Changing an antibody Fv against a Marinobacterium mobile element protein

The surface this antibody covers on the Marinobacterium mobile element protein consists of a strand, a short loop and one face of a helix. The strand offers backbone groups for hydrogen bonding, while the helix displays tyrosines, a methionine and acidic side chains. All structures and effects on binding described here are computed predictions, not laboratory measurements.

The target sequence is: MAKYYLDLEPKSDVGNQIHDSQCSQMPAKSALRYIGSYSNPEAARYDVKMYHDQVSYCPDCIKQ

The starting Fv is: VH: QVQLVQSGAEVKKPGASVKVSCKASGYTFTDIVISWVRQAPGQGLEWMGWISLLSGYTNYAQKLQGRVTMTTDTSTSTAYMELRSLRSDDTAVYYCARIDLRKGRALYLWGRGTLVTVSS VL: DIQMTQSPSSVSASVGDRVTITCRASQGVRNRLAWYQQKPGKAPKLLIYAASSLQSGVPSRFSGSGSGTDFTLTISSLQPEDFATYYCQQGESYPTTFGGGTKVEIK

Backbone model:
């Protein structure tokens, strides 16, 4: 169970990125939306991609 | 019209498990995300988690992590919620409800509820 | 987690009365706020979503207002079928959470 944030500013080719709350590469607070606690990052991505065309994981805090 | 049909009431002893089913009847081409919400007698509503019928992804309430498992059978459009190591304070009506993500995750369609009684 | 504080816990009212129920979130939830009606022995029924949008089939005497942290459900003229318990729910972040409920009773 971890807490996640969504970066509301999409990046070219990867879209909006999900960050773990402990991310060392966290964007500015004004660009973030707290999305809640999830059992895994895949559930977080699945949940938010209904609102956003493309959602990916921050490569630094959510390793694939 | 889509309906959520839940399995019948259960009486269990402490330490047992219960598995409640929720069948989405009716025709749909879209994913169905089912939340499970419980209500102890005379109490309010407590969210337990959700499961996507299409993907099988789950999200559990932290309080129930380790005791709850949600699964699907996509061939029958059925979601299942299993709660293990039951205690008397797990006595509640268990609802399945469909999330509408476009409506701020409102629960727009509810099953009738399944009473689970845990008595020593 | 976002805590939802609902008030009053109960209200005694007569048919025709204007009834107002409030819900306060511990953190901003934008407009991701829903209201439900629940009668004894029945599942909750969605009344209002997105703070102020009326769900299909719900009478226009029900209205919702607010944004951010403070929200209100109003029944403009209470009818006999409106005696029930009402819950708010935030859908901004998981875990999604509910208010403690407001029981509306006949005076």
């Amino acid at each position: 169970m971890a807490k996640y944030y969504l970066d509301l500013e999409p990046k070219s080719d990867v879209g909006n990125q999900i960050h773990d709350s402990q991310c060392s590469q966290m964007p500015a607070k004004s660009a973030l939306r707290y999305i809640g606690s999830y059992s895994n990052p895949e559930a977080a991505r699945y949940d938010v991609k209904m609102y956003h065309d493309q959602v990916s994981y921050c490569p630094d805090c959510i390793k694939q | 019209q889509v309906q959520l049909v839940q399995s019948g009431a259960e009486v269990k002893k402490p330490g047992a498990s219960v598995k409640v089913s929720c069948k989405a009847s009716g025709y749909t081409f879209t994913d169905i995300v089912i939340s499970w919400v419980r209500q102890a007698p005379g109490q309010g509503l407590e969210w337990m988690g959700w499961i996507s019928l299409l993907s099988g992804y789950t999200n559990y309430a932290q309080k129930l992590q380790g005791r709850v498992t949600m699964t699907t059978d996509t061939s029958t459009s059925t979601a299942y919620m299993e709660l293990r190591s039951l205690r008397s304070d797990d006595t509640a009506v268990y609802y399945c409800a469909r999330i509408d993500l476009r409506k701020g995750r409102a629960l727009y369609l509810w099953g009738r509820g399944t009473l689970v009684t845990v008595s020593s | 987690d976002i805590q939802m504080t609902q008030s009053p816990s109960s209200v005694s009212a007569s048919v025709g009365d204007r009834v107002t129920i409030t819900c306060r979130a511990s953190q901003g939830v934008r407009n991701r706020l829903a209201w439900y009606q629940q009668k004894p022995g029945k599942a909750p029924k969605l009344l209002i979503y997105a703070a102020s949008s009326l769900q299909s089939g719900v009478p226009s005497r029900f209205s919702g207002s607010g944004s951010g942290t403070d929200f209100t459900l109003t029944i403009s003229s209470l009818q006999p079928e409106d005696f029930a318990t009402y819950y708010c729910q935030q859908g901004e972040s998981y875990p999604t959470t509910f208010g403690g409920g407001t029981k509306v009773e006949i005076k």

HC and LC mark the antibody's heavy and light chains, each numbered sequentially instead of by an antibody scheme. At the start, CDR-H2 lies across the target's loop and helix, with HC Trp50 and HC Tyr57 against target Tyr46. CDR-H3 reaches target Asp47, Met50 and Tyr51, and CDR-L3 pairs its backbone with the strand at target Ile35 and Ser37. Each round is built on, and compared with, the best design so far, the incumbent.

In the first round, the binder carrying LC p.Pro95Tyr is predicted to bind less well than the starting design. This CDR-L3 proline only grazes target Ser37, yet with tyrosine the antibody cannot be placed on the target with confidence. Proline may hold the loop in shape for strand pairing, or the large ring may not fit. The proline stays.

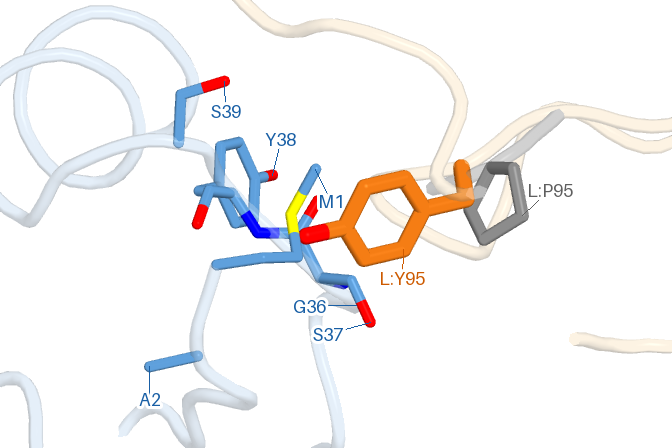
LC p.Pro95Tyr is overlaid on the earlier pose near target Met1, Ala2 and Gly36 to Ser39, with the old side chain gray, the new one orange and the target blue. Each close-up shows one of several predicted models, with close polar atoms joined by dashes; only those that persist from model to model count as bonds in the text.

With HC p.Leu101Arg in place, the target is predicted to be engaged far better than by the incumbent. The CDR-H3 leucine rests on target Met50 and hydrogen bonds through its backbone to target Tyr51. Arginine keeps both contacts, and also lies against target Tyr46 and hydrogen bonds to its backbone. HC Val33 now meets that tyrosine too. A long hydrocarbon stem ending in a hydrogen bond donor seems well suited to this helix face, and the variant becomes the incumbent.

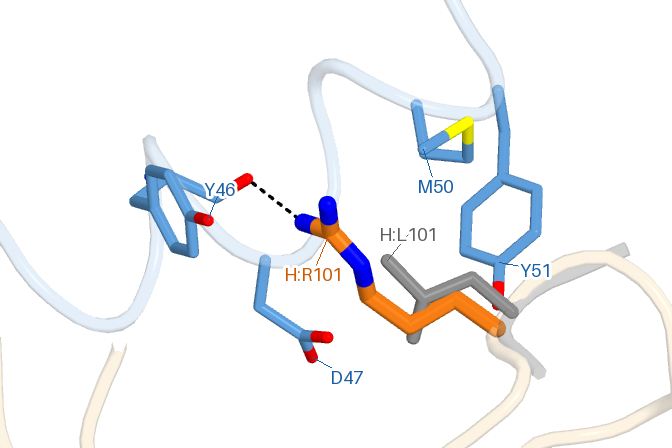
HC p.Leu101Arg is shown with target Tyr46, Asp47, Met50 and Tyr51.

Next comes HC p.Arg105Asn, and the prediction is a large loss of binding. This CDR-H3 arginine forms a salt bridge with target Asp47, whereas the short, neutral asparagine merely brushes target Tyr51. A new hydrogen bond from the HC Thr58 backbone to target Asn40 does not compensate. The lost charge pair is the likely cause, and arginine is retained.

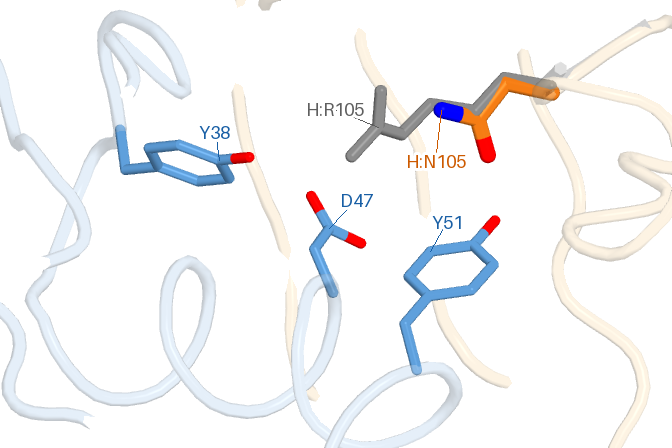
HC p.Arg105Asn is shown with target Tyr38, Asp47 and Tyr51.

For LC p.Glu92Ser, computed affinity is far lower than the incumbent's. The CDR-L3 glutamate makes only glancing contact with target Arg33 and Ile35, and the serine variant has no reliable placement, so direct contacts explain little. One possibility is electrostatic: LC Arg30 sits close to target Arg33, and a nearby carboxylate could ease their repulsion. The change is dropped.

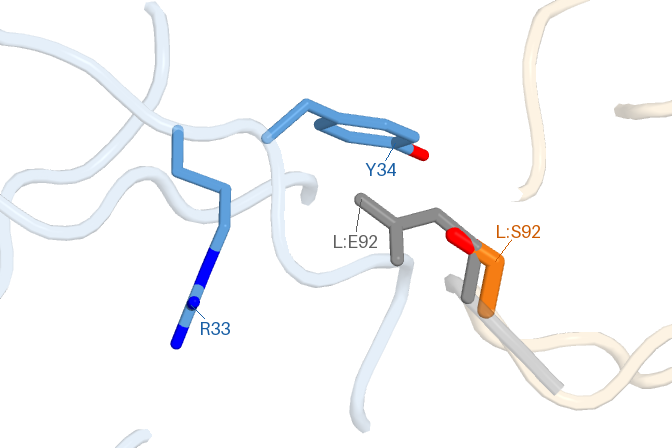
LC p.Glu92Ser is shown with target Arg33 and Tyr34.

HC p.Asn59His is expected to be strongly detrimental to binding. In CDR-H2, the asparagine hydrogen bonds to the backbone of target Ser37 and Ser39 and to the Ser39 side chain, while leaning on target Tyr38. Histidine yields no trustworthy model of the complex. Its bulkier ring probably cannot reproduce the geometry of the small amide, and the incumbent stands.

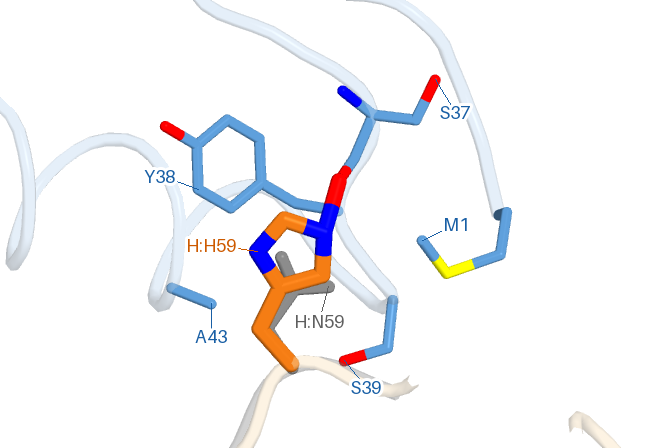
HC p.Asn59His is shown with target Met1, Ser37, Tyr38, Ser39 and Ala43.

The binder carrying HC p.Arg101Met falls far short of the incumbent in predicted binding. Like the original leucine, methionine touches target Met50 and keeps the backbone hydrogen bond to target Tyr51, but lacks arginine's contacts with target Tyr46. Taken together, the three residues suggest that a flexible hydrophobic chain is not enough and that the guanidinium group matters. Arginine remains.

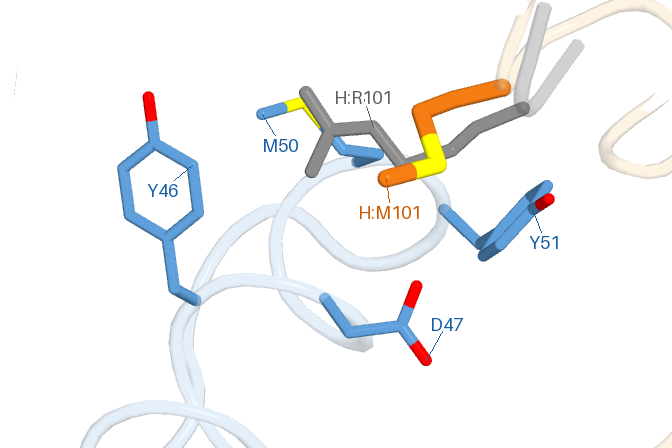
HC p.Arg101Met is shown with target Tyr46, Asp47, Met50 and Tyr51.

With LC p.Ser93Val in place, modelled binding is better than the incumbent's. Serine and valine both sit against target Tyr34 and Ile35, so this CDR-L3 position gains no new partner. Valine presumably offers those residues a better nonpolar surface, and its branched side chain may favor the extended backbone that strand pairing needs. The change is carried forward.

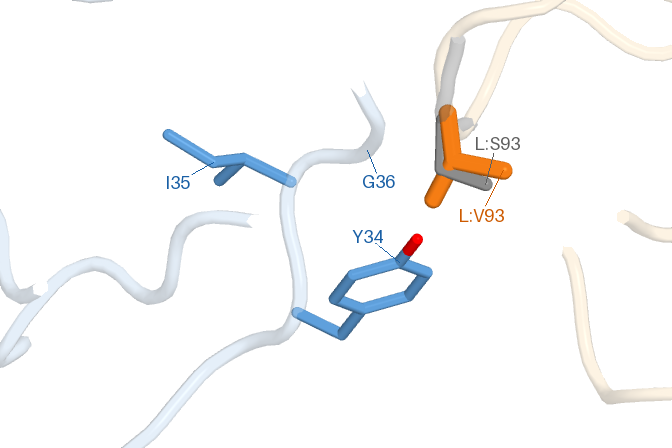
LC p.Ser93Val is shown with target Tyr34, Ile35 and Gly36.

Turning to HC p.Tyr57Ile/p.Thr58Ile, the prediction is enhanced binding. In CDR-H2, Ile57 keeps the tyrosine's contacts with target Glu42 and Tyr46 and adds target Ala43. HC Thr58 only skims target Ser39, Asn40 and Ala43, whereas the isoleucine replacing it hydrogen bonds to Asn40 through its backbone. Elsewhere, LC Tyr94 regains a backbone bond to target Ile35, while hydrogen bonds from HC Ser52 to target Tyr46 and from HC Asn59 to target Ser37 disappear. The loop may settle more snugly, but neither change can be credited alone. Both enter the incumbent.

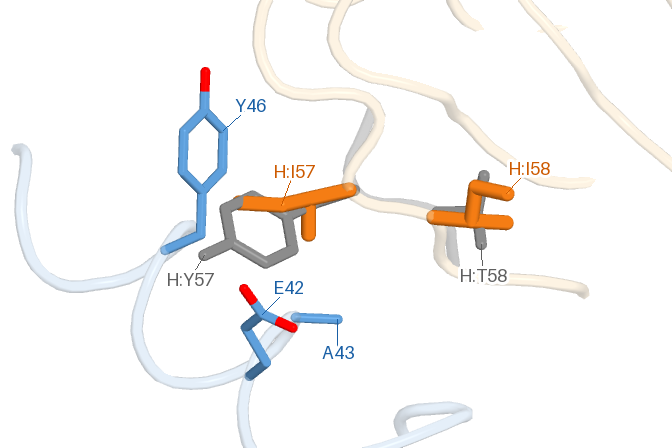
HC p.Tyr57Ile/p.Thr58Ile is shown with target Glu42, Ala43 and Tyr46.

For HC p.Ser55Tyr, computed affinity is similar to the incumbent's. The CDR-H2 serine hardly reaches target Tyr46, and tyrosine makes proper contact with it. That target ring already has several antibody neighbors, so another may add little. Serine is kept.

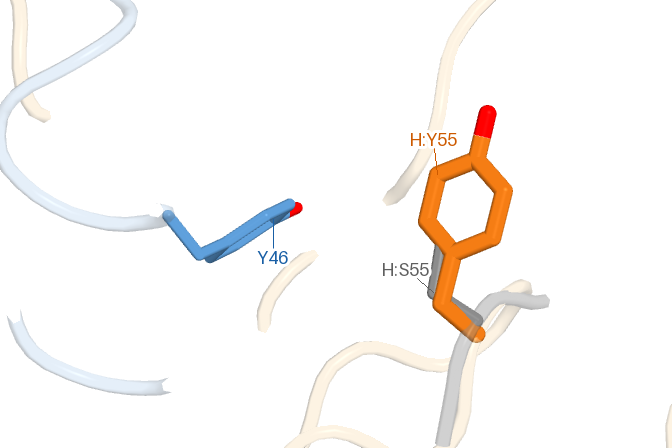
HC p.Ser55Tyr is shown with target Tyr46.

LC p.Tyr94Asn is expected to be roughly neutral for binding. Both residues pair their backbone with target Ile35 and Ser37 and rest against target Tyr38. Asparagine gives up contact with target Asp47 but adds a hydrogen bond to the target's Ser37 backbone. HC Arg105 also gains a bond to target Tyr38, while HC Arg101 slips off target Asp47 and LC Val93 off target Ile35. These exchanges may cancel, with the preserved backbone pairing doing much of the work. The incumbent keeps its tyrosine.

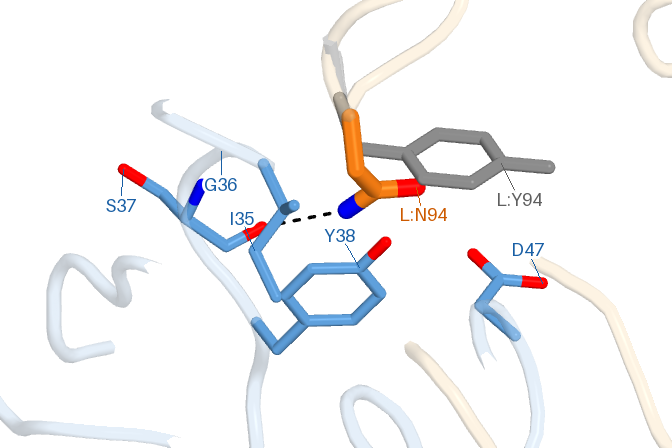
LC p.Tyr94Asn is shown with target Ile35 to Tyr38 and Asp47.

The binder carrying HC p.Ala106Thr about matches the incumbent in predicted binding. Neither residue makes lasting contact with the target from this CDR-H3 position, which fits the lack of effect. The change is not taken up.

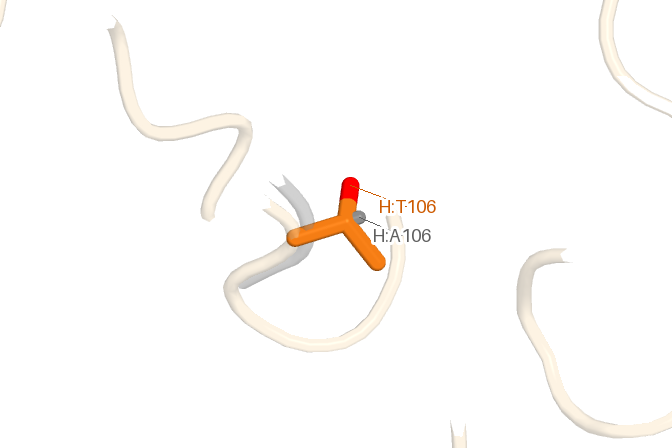
HC p.Ala106Thr is shown with no target residue near enough to draw.

With HC p.Gly104Ser/LC p.Glu92Ser in place, the target is predicted to be engaged far less well. HC position 104, in CDR-H3, has no steady contact before or after, and LC position 92 loses its light touch on target Arg33 and Ile35. Hydrogen bonds from HC Asn59 to target Ser39 and from LC Tyr94 to target Ile35 go too, as does the contact of HC Arg101 with target Asp47. New packing of HC Tyr60 on target Ser39 and LC Val93 on target Gly36 does not make up for this. The earlier result casts suspicion on the LC change, though this round alone cannot separate the two. Neither is kept.

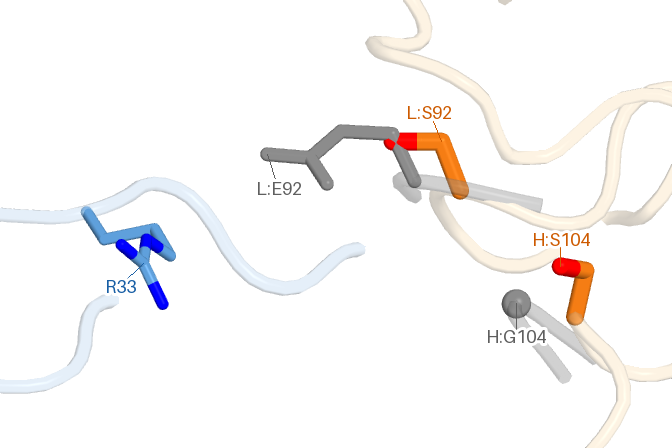
HC p.Gly104Ser/LC p.Glu92Ser is shown with target Arg33.

Next is HC p.Ser55Tyr/p.Asp100Ala, and the prediction is essentially unchanged binding. The tyrosine again lies against target Tyr46, while neither aspartate nor alanine at the CDR-H3 position holds a target contact. HC Arg101 gains a hydrogen bond to target Tyr46 but leaves target Asp47, and HC Arg102 bonds to the backbone of target Met50. The rearrangement brings no apparent net benefit, so the incumbent stays.

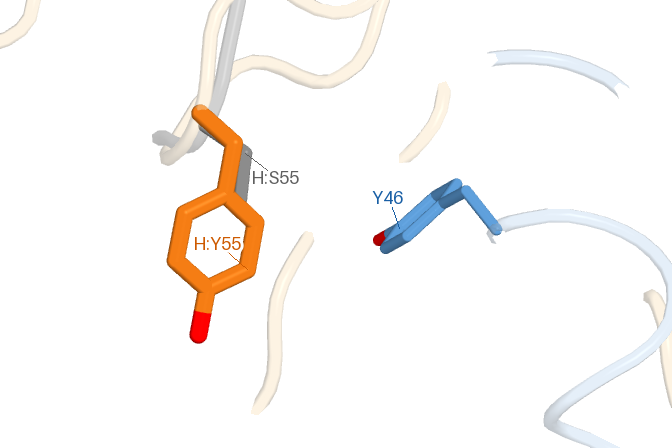
HC p.Ser55Tyr, from the pair with HC p.Asp100Ala, is shown with target Tyr46.

For HC p.Ser55Tyr/p.Gly104Ser, computed affinity is close to the incumbent's. HC Tyr55 meets target Tyr46 as before, HC Ser104 finds no steady partner on the target, and HC Arg101 loses its contact with target Asp47. Since the tyrosine alone is neutral, serine at HC position 104 appears to be tolerated. The pair is set aside.

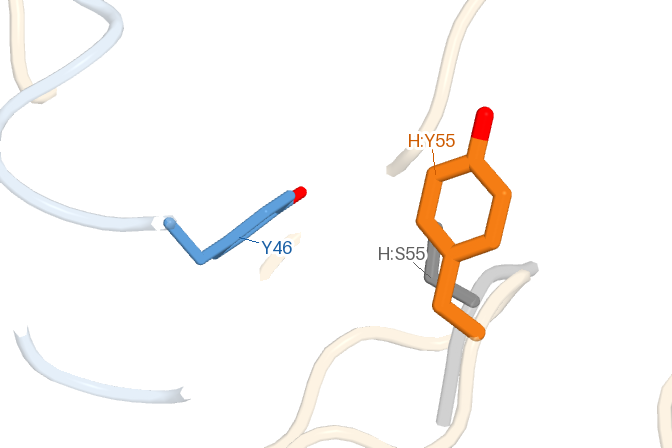
HC p.Ser55Tyr, from the pair with HC p.Gly104Ser, is shown with target Tyr46.

LC p.Glu92Ser, now made alone on the current incumbent, is expected to be highly detrimental to binding. Serine loses the glutamate's faint contacts with target Arg33 and Ile35, and LC Arg30 no longer rests on that arginine. The hydrogen bonds from HC Asn59 to target Ser39 and from LC Tyr94 to target Ile35 vanish again, although LC Val93 picks up target Gly36. This change is thus enough to account for the earlier paired loss, perhaps because the negative charge helps seat the light chain along the strand. Glutamate stays.

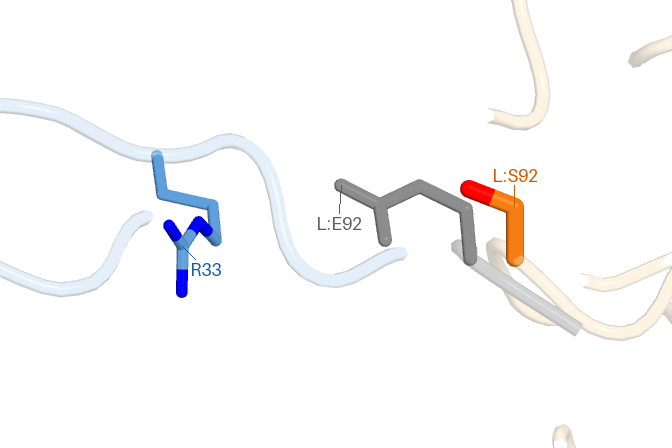
LC p.Glu92Ser is shown with target Arg33.

The best design overall combines HC p.Tyr57Ile/p.Thr58Ile/p.Leu101Arg with LC p.Ser93Val. It is predicted to bind far better than the starting Fv, and its interface is modelled with confidence.

Its sequence is: VH: QVQLVQSGAEVKKPGASVKVSCKASGYTFTDIVISWVRQAPGQGLEWMGWISLLSGIINYAQKLQGRVTMTTDTSTSTAYMELRSLRSDDTAVYYCARIDRRKGRALYLWGRGTLVTVSS VL: DIQMTQSPSSVSASVGDRVTITCRASQGVRNRLAWYQQKPGKAPKLLIYAASSLQSGVPSRFSGSGSGTDFTLTISSLQPEDFATYYCQQGEVYPTTFGGGTKVEIK

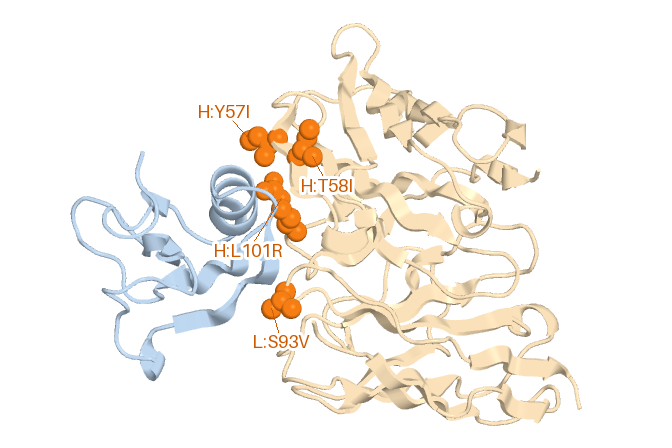
The final complex is shown with the target pale blue, the binder pale orange and the side chains that differ from the start as orange spheres.

On the target's helix, the predictions favor two arginines: HC Arg101, which spans target Tyr46 to Tyr51 with both packing and hydrogen bonds, and HC Arg105, which pairs with target Asp47. Beside them, HC Trp50 and HC Ile57 give nonpolar cover to target Ala43 and Tyr46, though the isoleucine is tested only together with HC Ile58. Along the target's loop and strand, they favor a small amide at HC 59, a branched hydrophobic residue at LC 93, and backbone pairing at LC 94, where tyrosine and asparagine serve about equally.

The predictions argue against replacing either arginine with the neutral residues tried, or putting histidine at HC 59. They also favor keeping LC Glu92 and LC Pro95, which matter more than their slight contacts suggest. Extra aromatic bulk at HC 55 and the changes tried at HC 100, 104 and 106 bring no predicted gain.